Shaping a nanobody against ComG operon protein 7

The surface this nanobody covers is made mostly of beta strands, with a few loop residues alongside, and it mixes hydrophobic side chains with small polar and charged ones. It belongs to ComG operon protein 7 from the Bacillus cereus group.

The target sequence, which may be one domain of the protein, is: MKLIEQKFLLDELLNQSITDIKKDLQQKEKEGTFFFQYEKGEASGNYVFENDLILVALQCTLKQEAFYTVSFRYRKKDGKIVDWIEG

The starting nanobody is: QVQLQESGGGLVQAGGSLRLSCVASGRTFGLNSMVWFRQAPGKERKFVAAIFNRIIHYAESVKGRFTISRDNAKNTVHLQMNSLKPEDTAVYYCHSIDPRERADYWGKGTQVTVSS

Co-folded model of the target and the binder:
Amino acid sequence: MKLIEQKFLLDELLNQSITDIKKDLQQKEKEGTFFFQYEKGEASGNYVFENDLILVALQCTLKQEAFYTVSFRYRKKDGKIVDWIEG
Amino acid sequence: QVQLQESGGGLVQAGGSLRLSCVASGRTFGLNSMVWFRQAPGKERKFVAAIFNRIIHYAESVKGRFTISRDNAKNTVHLQMNSLKPEDTAVYYCHSIDPRERADYWGKGTQVTVSS
């Protein structure tokens, strides 16, 4: 698989997972983990509460084992992602 | 699995320093995500610092005073706490994640007491 194709697949997985993470976090009130399985790979990680923000650590992994990691702070109040840091 | 053991707590005067350690044993999945929390009596547990792979985060209240680091060869994460204040008094817990087993791990905690 070419590097350009891997990048597109990881970006798609990331976008899918962000949507699902936001939905999952609506009902959460304490630290925990998440795991989402998709056809092209998986998204996994953890979150911790920091006042009105949720600090999320996310790894997206393709079935071919290429992966992407990021952490960000999520503000549940207005649905905005702040402090995006790629690893 | 994974067992976490904190150490390095104790009694210290305000302005002093302590170095906490968290040693992980067992399977090493989840060591990529290590978080320190603290809990004062009667209070909810609060985030202190995290190391996610190579990404480091601090709570605003400890920025510039605390430093998190990891020694992968020893499966150990450290929290260097400088310029300690009475409000830092708490039980400090380390937390590690294993997303593939959908499990998280907590240590038993280590007490830090900062006197005026």

Every structure and binding verdict here comes from computation, not experiment. Residues are numbered sequentially along each chain, without an antibody numbering scheme. Each mutant is made from, and compared with, the best design so far, called the incumbent.

Q: The binder's Pro99, in CDR3, rests against target Ser44. Is predicted binding enhanced by changing proline 99 to serine?

A: No, it is essentially unaltered, and proline stays. The serine touches target Ser44 and Gly45 and hydrogen-bonds to the Gly45 backbone. Such a bond may only repay the cost of taking its partners out of water.

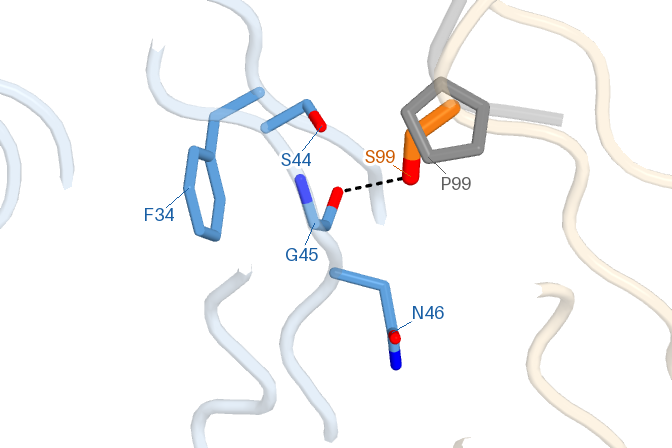
Proline 99 to serine is shown with the old side chain in gray, the new one in orange, and target residues, including Ser44 and Gly45, in blue. Each close-up shows one of several predicted models, with close polar atoms joined by dashes; the text follows the consensus of the predictions, so the two can differ.

Q: Ile97, also in the binder's CDR3, lies against target Thr33 and Asn46. Would isoleucine 97 to lysine be likely to compromise the binder's hold?

A: Yes, the predicted hold is far weaker, and the mutant is dropped. It cannot be placed reliably on the target. Plausibly, this spot cannot accommodate a long, charged side chain.

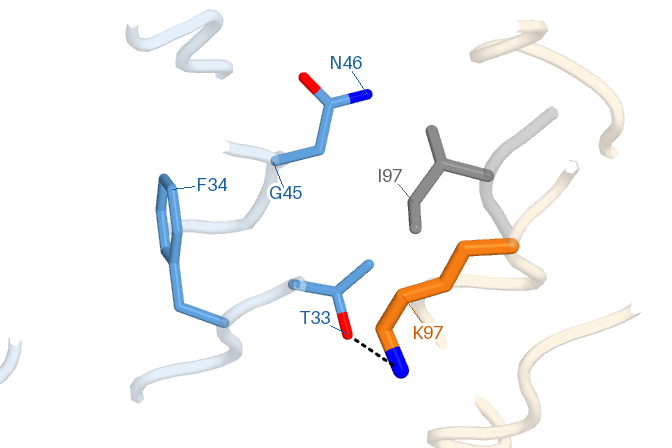
Isoleucine 97 to lysine is shown with target Thr33, Phe34, Gly45 and Asn46.

Q: The binder's Ser33, in CDR1, hydrogen-bonds to target Asn46, while its Asp104, in CDR3, touches target Thr33. Are serine 33 to histidine and aspartate 104 to arginine together expected to enhance or reduce affinity?

A: They are expected to reduce it greatly, and neither is kept. No dependable binding arrangement emerges. The bulkier ring or the reversed charge could be responsible, but their effects cannot be separated.

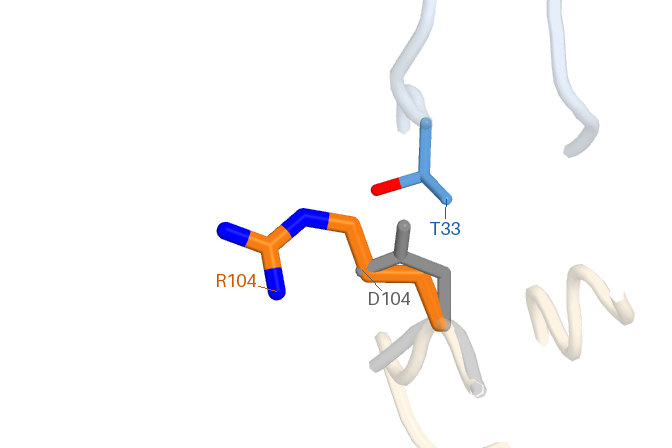
Aspartate 104 to arginine is shown near target Thr33, with the mutant laid onto the earlier design's pose.

Q: In the binder's CDR2, Phe52 sits against target Ala57, and His57 touches target Leu55 and Ser71, hydrogen-bonding to the latter. Is pairing phenylalanine 52 to isoleucine with histidine 57 to tryptophan deleterious to binding?

A: Yes, it is predicted to be deleterious, so the incumbent stands. The mutant's placement is too uncertain to read contacts from. Removing one ring and enlarging another may spoil the fit, though either substitution could be the cause.

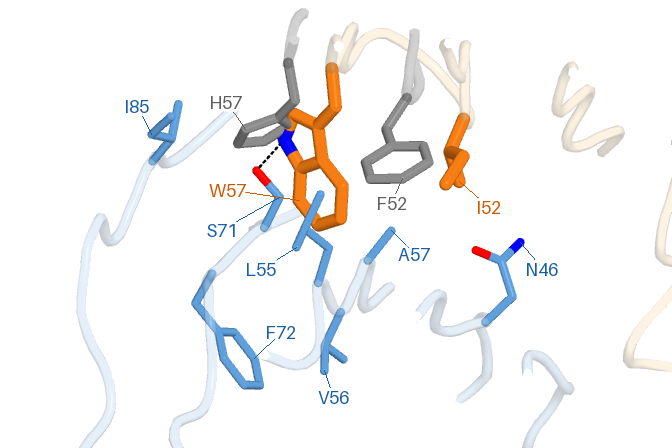
Phenylalanine 52 to isoleucine and histidine 57 to tryptophan are shown among target residues including Leu55, Ala57 and Ser71.

Q: The binder still has Pro99 against target Ser44. Compared with the incumbent, does the proline 99 to valine mutant have improved binding?

A: No, computed binding is on a par, and proline remains. Valine touches target Gly45 as well as Ser44. Since proline, serine and valine fare alike, this position seems tolerant of compact side chains, polar or not.

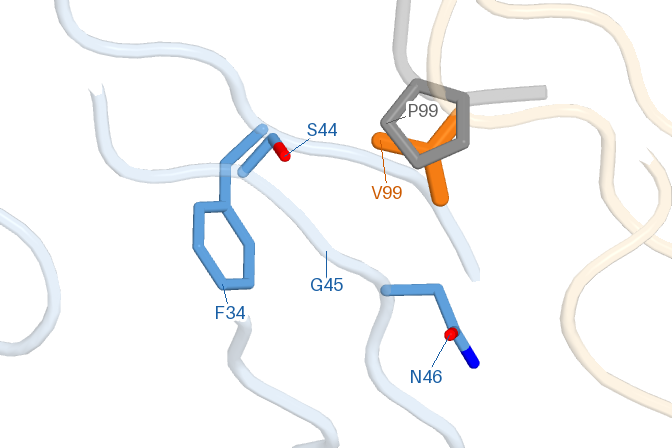
Proline 99 to valine is shown with target Phe34, Ser44, Gly45 and Asn46.

Q: The binder's Ser33 has a hydrogen bond to target Asn46. Is binding preserved in the serine 33 to alanine mutant?

A: No, predicted binding is reduced, and alanine is rejected. It only grazes Asn46, and the binder's Lys63 now lies near the similarly charged target Arg73. The missing hydrogen bond is the likely cost, perhaps with some repulsion added.

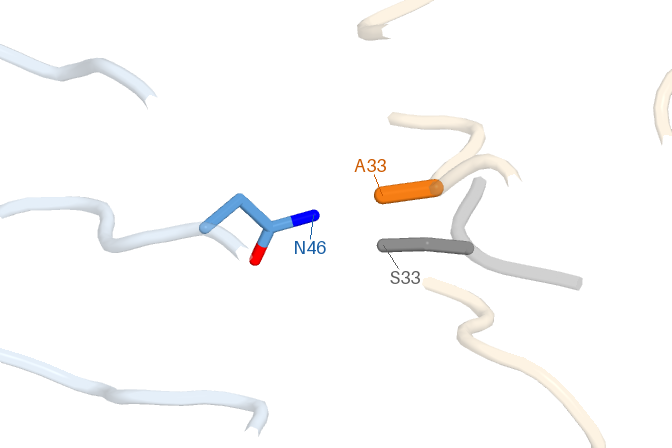
Serine 33 to alanine is shown beside target Asn46.

Q: At that same contact with target Asn46, is binding enhanced by changing the binder's serine 33 to asparagine?

A: Yes, predicted binding is greatly enhanced, and this mutant becomes the incumbent. Asn33 also hydrogen-bonds to Asn46, while binder Ile55 loses contact with target Val70, and binder Ile97 with target Thr33. The longer amide, able to donate and accept hydrogen bonds, may meet its partner with better geometry, but the contacts alone do not explain so large a gain.

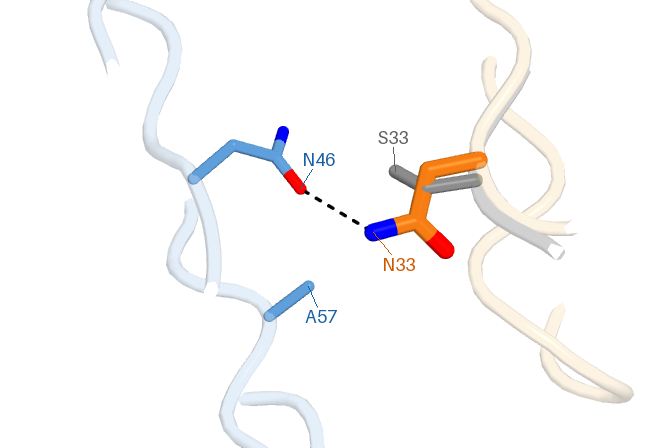
Serine 33 to asparagine is shown with target Asn46 and Ala57.

Q: Ile55, in the binder's CDR2, leans on target Ile85 and Gly87 at the end of the chain. Would isoleucine 55 to glutamate be likely to compromise the hold?

A: Yes, the modelled hold loosens, and isoleucine stays. Glutamate keeps Ile85 but loses Gly87. Binder His57 no longer nestles against target Ser71, although binder Asn53 picks up target Thr69. A carboxylate is probably a poor neighbor for hydrophobic Ile85 and the target's acidic Glu86.

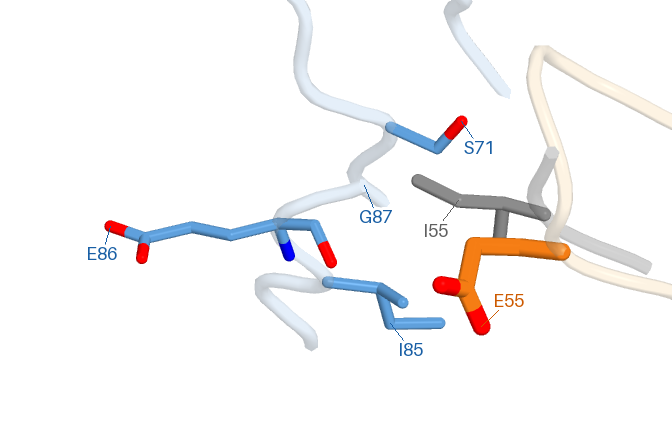
Isoleucine 55 to glutamate is shown with target Ser71, Ile85, Glu86 and Gly87.

Q: The binder's His57 touches target Leu55 and bonds to Ser71, and its CDR2 neighbor Tyr58 makes a backbone hydrogen bond to target Arg73. Does histidine 57 to asparagine, together with tyrosine 58 to histidine, improve on the incumbent?

A: No, predicted binding declines sharply, and both are discarded. Asn57 keeps Leu55 but loses Ser71, and His58 merely brushes target Glu50 and Arg73. The binder shifts, so that its Phe37, Phe47 and Phe52 lose target Val48, Glu50 and Leu55 respectively. The Ser71 contact may help hold it in register, though neither substitution is tested alone.

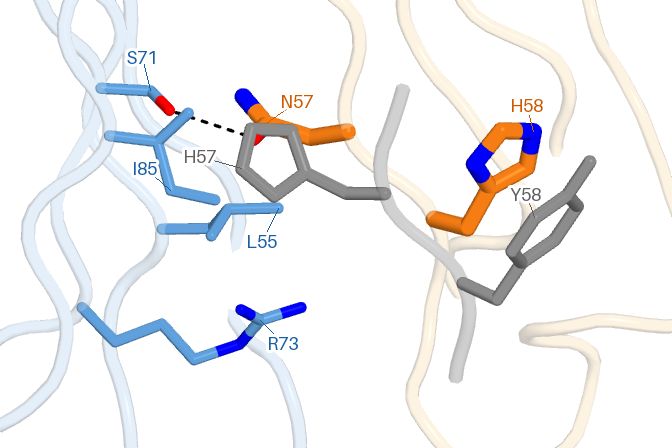
Histidine 57 to asparagine and tyrosine 58 to histidine are shown with target Leu55, Ser71, Arg73 and Ile85.

Q: Binder Tyr58 has its backbone bond to target Arg73, and binder Ile97 now rests on target Asn46. Is binding preserved with tyrosine 58 to isoleucine plus isoleucine 97 to leucine?

A: Yes, it is essentially preserved in the prediction, and the incumbent is unchanged. Ile58 hardly reaches target Glu50 and Arg73, while Leu97 spreads over target Gly32, Thr33 and Asn46. Leucine probably serves because, unlike lysine, it keeps the position hydrophobic, although opposing effects could be cancelling.

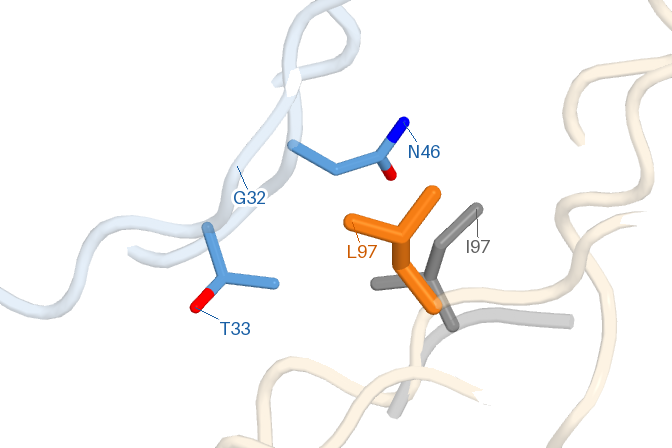
Isoleucine 97 to leucine is shown with target Gly32, Thr33 and Asn46.

Q: Arg102, in the binder's CDR3, lies against target Phe35. Is arginine 102 to tryptophan expected to be affinity-enhancing or affinity-reducing?

A: It is expected to be strongly reducing, so arginine stays. Tryptophan loses Phe35 and makes only glancing contact with target Thr33. Flexible arginine can lay its positive charge against an aromatic ring, and the rigid indole may be unable to reach the same place.

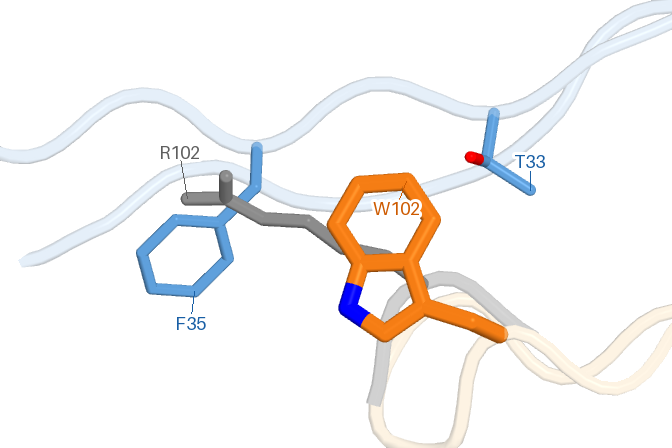
Arginine 102 to tryptophan is shown with target Thr33 and Phe35.

Q: Consider binder Tyr58 again, with its backbone bond to target Arg73. Is tyrosine 58 to isoleucine deleterious on its own?

A: No, it is predicted to be neutral, and it is not adopted. The bond gives way to faint contact with target Glu50 and Arg73, so neither it nor the ring appears essential. This also suggests that leucine at binder position 97 is roughly neutral.

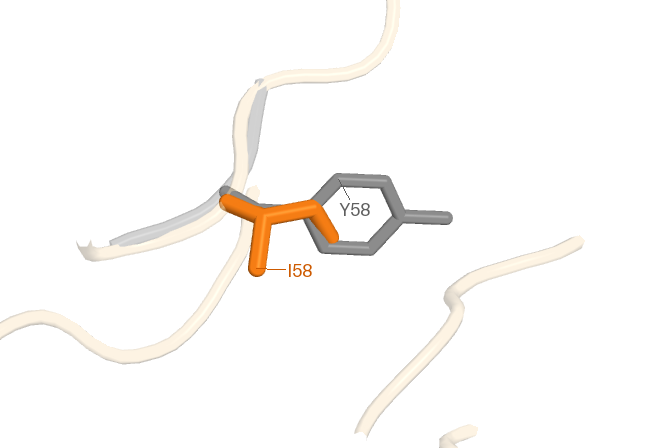
Tyrosine 58 to isoleucine is shown, with no target residue close enough to be drawn.

Q: Binder Tyr58 retains that bond to target Arg73, while binder Asp104 now has no consistent partner on the target. Is binding enhanced by tyrosine 58 to aspartate combined with aspartate 104 to glutamate?

A: Yes, computed binding is enhanced, and both pass into the new incumbent. Asp58 keeps the backbone bond, and Glu104 reaches target Thr33. Binder Asn53 gains contact with target Gly87, and binder Glu60 gains a backbone hydrogen bond to target Glu50. Glutamate's extra length may help, as may a negative charge in the region of Arg73, but neither substitution can claim the gain alone.

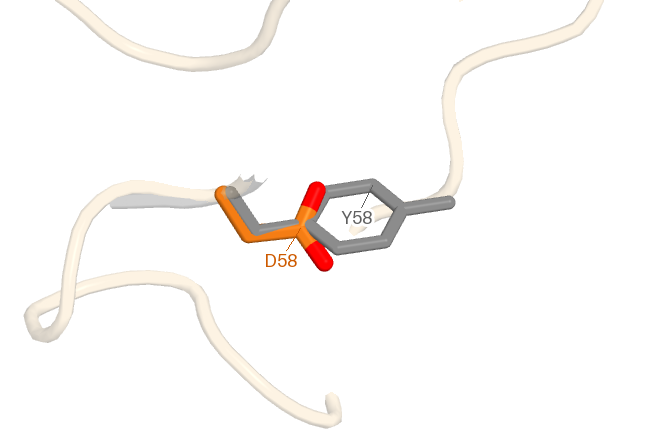
Tyrosine 58 to aspartate is shown, with no target residue near enough to appear.

Q: Ile56, in the binder's CDR2, makes no lasting contact with the target. Would isoleucine 56 to threonine be likely to compromise the hold?

A: Unlikely; the hold is predicted to tighten, and this mutant becomes the incumbent. Threonine has no regular target partner either, and binder Phe52 loses a contact with target Val56. The contacts do not explain the gain, which might come from an effect on loop shape.

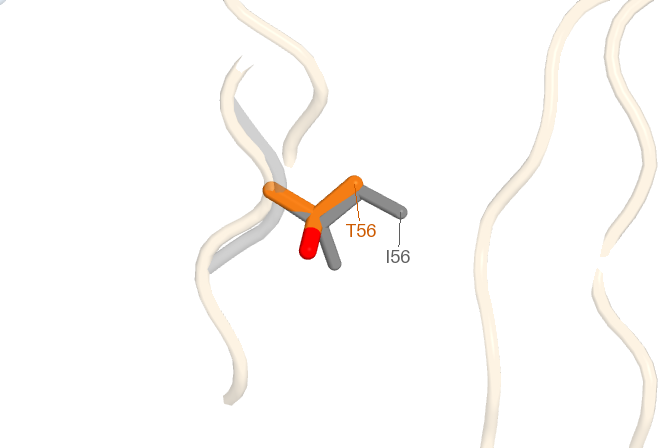
Isoleucine 56 to threonine is shown, with no target residue close enough to be drawn.

Q: The binder's Arg102 now hydrogen-bonds to the backbone and side chain of target Thr33 and lies against target Phe34 and Phe35. Is arginine 102 to leucine expected to enhance or reduce affinity?

A: It is expected to reduce it, and arginine is retained. Leucine touches Thr33 and Phe35 without the hydrogen bonds, and binder Pro99 loses target Ser44 and Gly45. Taken with the tryptophan result, this suggests that hydrophobic bulk cannot replace arginine's reach and polar tip.

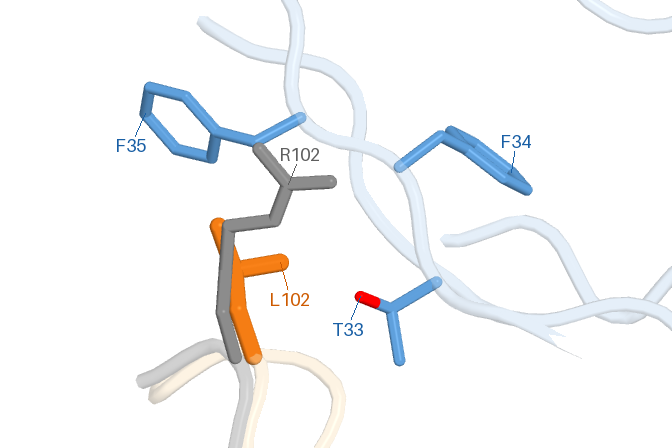
Arginine 102 to leucine is shown with target Thr33, Phe34 and Phe35.

Q: Val35, in the binder's CDR1, sits against target Val48. Is valine 35 to serine deleterious to binding?

A: Yes, it is predicted to be severely deleterious, and valine stays. The mutant finds no convincing position on the target. A small polar side chain probably leaves a gap in the hydrophobic contact around Val48, or unsettles the nanobody itself.

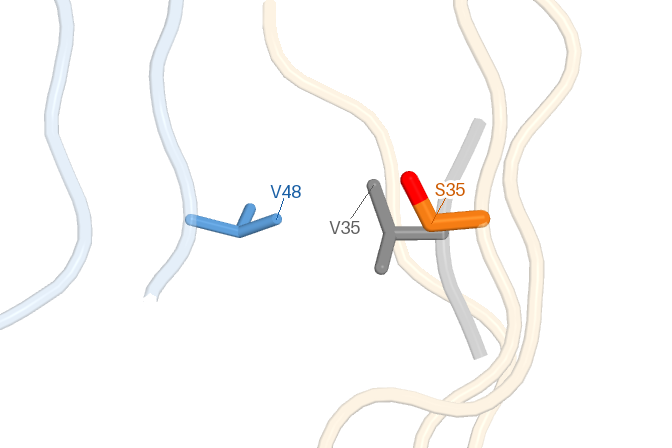
Valine 35 to serine is shown beside target Val48.

The best design overall carries serine 33 to asparagine, isoleucine 56 to threonine, tyrosine 58 to aspartate and aspartate 104 to glutamate. It is predicted to bind far better than the starting nanobody, and its interface is modelled with confidence.

Its sequence is: QVQLQESGGGLVQAGGSLRLSCVASGRTFGLNNMVWFRQAPGKERKFVAAIFNRITHDAESVKGRFTISRDNAKNTVHLQMNSLKPEDTAVYYCHSIDPRERAEYWGKGTQVTVSS

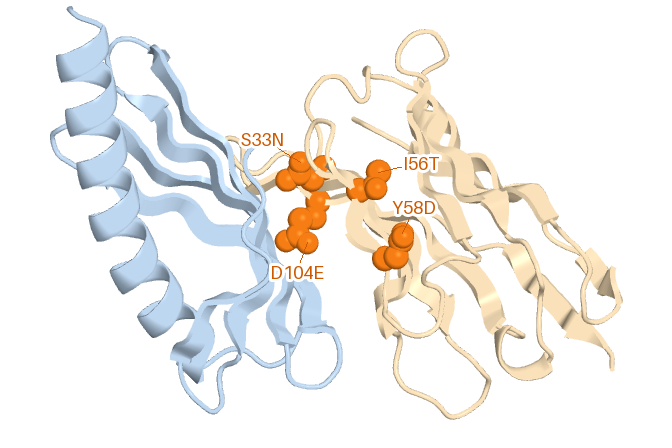
The whole final complex is shown with the target in pale blue, the binder in pale orange, and the side chains that differ from the start as orange spheres.

Against this target, the predictions favor hydrophobic cover for its Val48, Leu55 and Ala57, supplied by binder Val35, Phe37, Phe47 and Phe52. Of these, only Val35 is tested alone, and the framework phenylalanines are implicated by their contacts only. Uncharged aliphatic side chains are also favored at binder position 55, against target Ile85, and at position 97, where isoleucine or leucine appears to serve.

Around that patch, the predictions favor specific polar partners: asparagine at binder position 33 for target Asn46, arginine at 102 for target Thr33 through Phe35, and probably histidine at 57 for target Ser71. The binder's Asp58 and Glu104 are favored as a pair, and its Thr56 helps for reasons that remain unclear. Position 99 accepts several compact side chains. The binder substitutions to avoid are those that put glutamate at 55 or lysine at 97, trade Val35 for a small polar residue, remove the hydrogen bond at 33, or replace Arg102 with a hydrophobic side chain.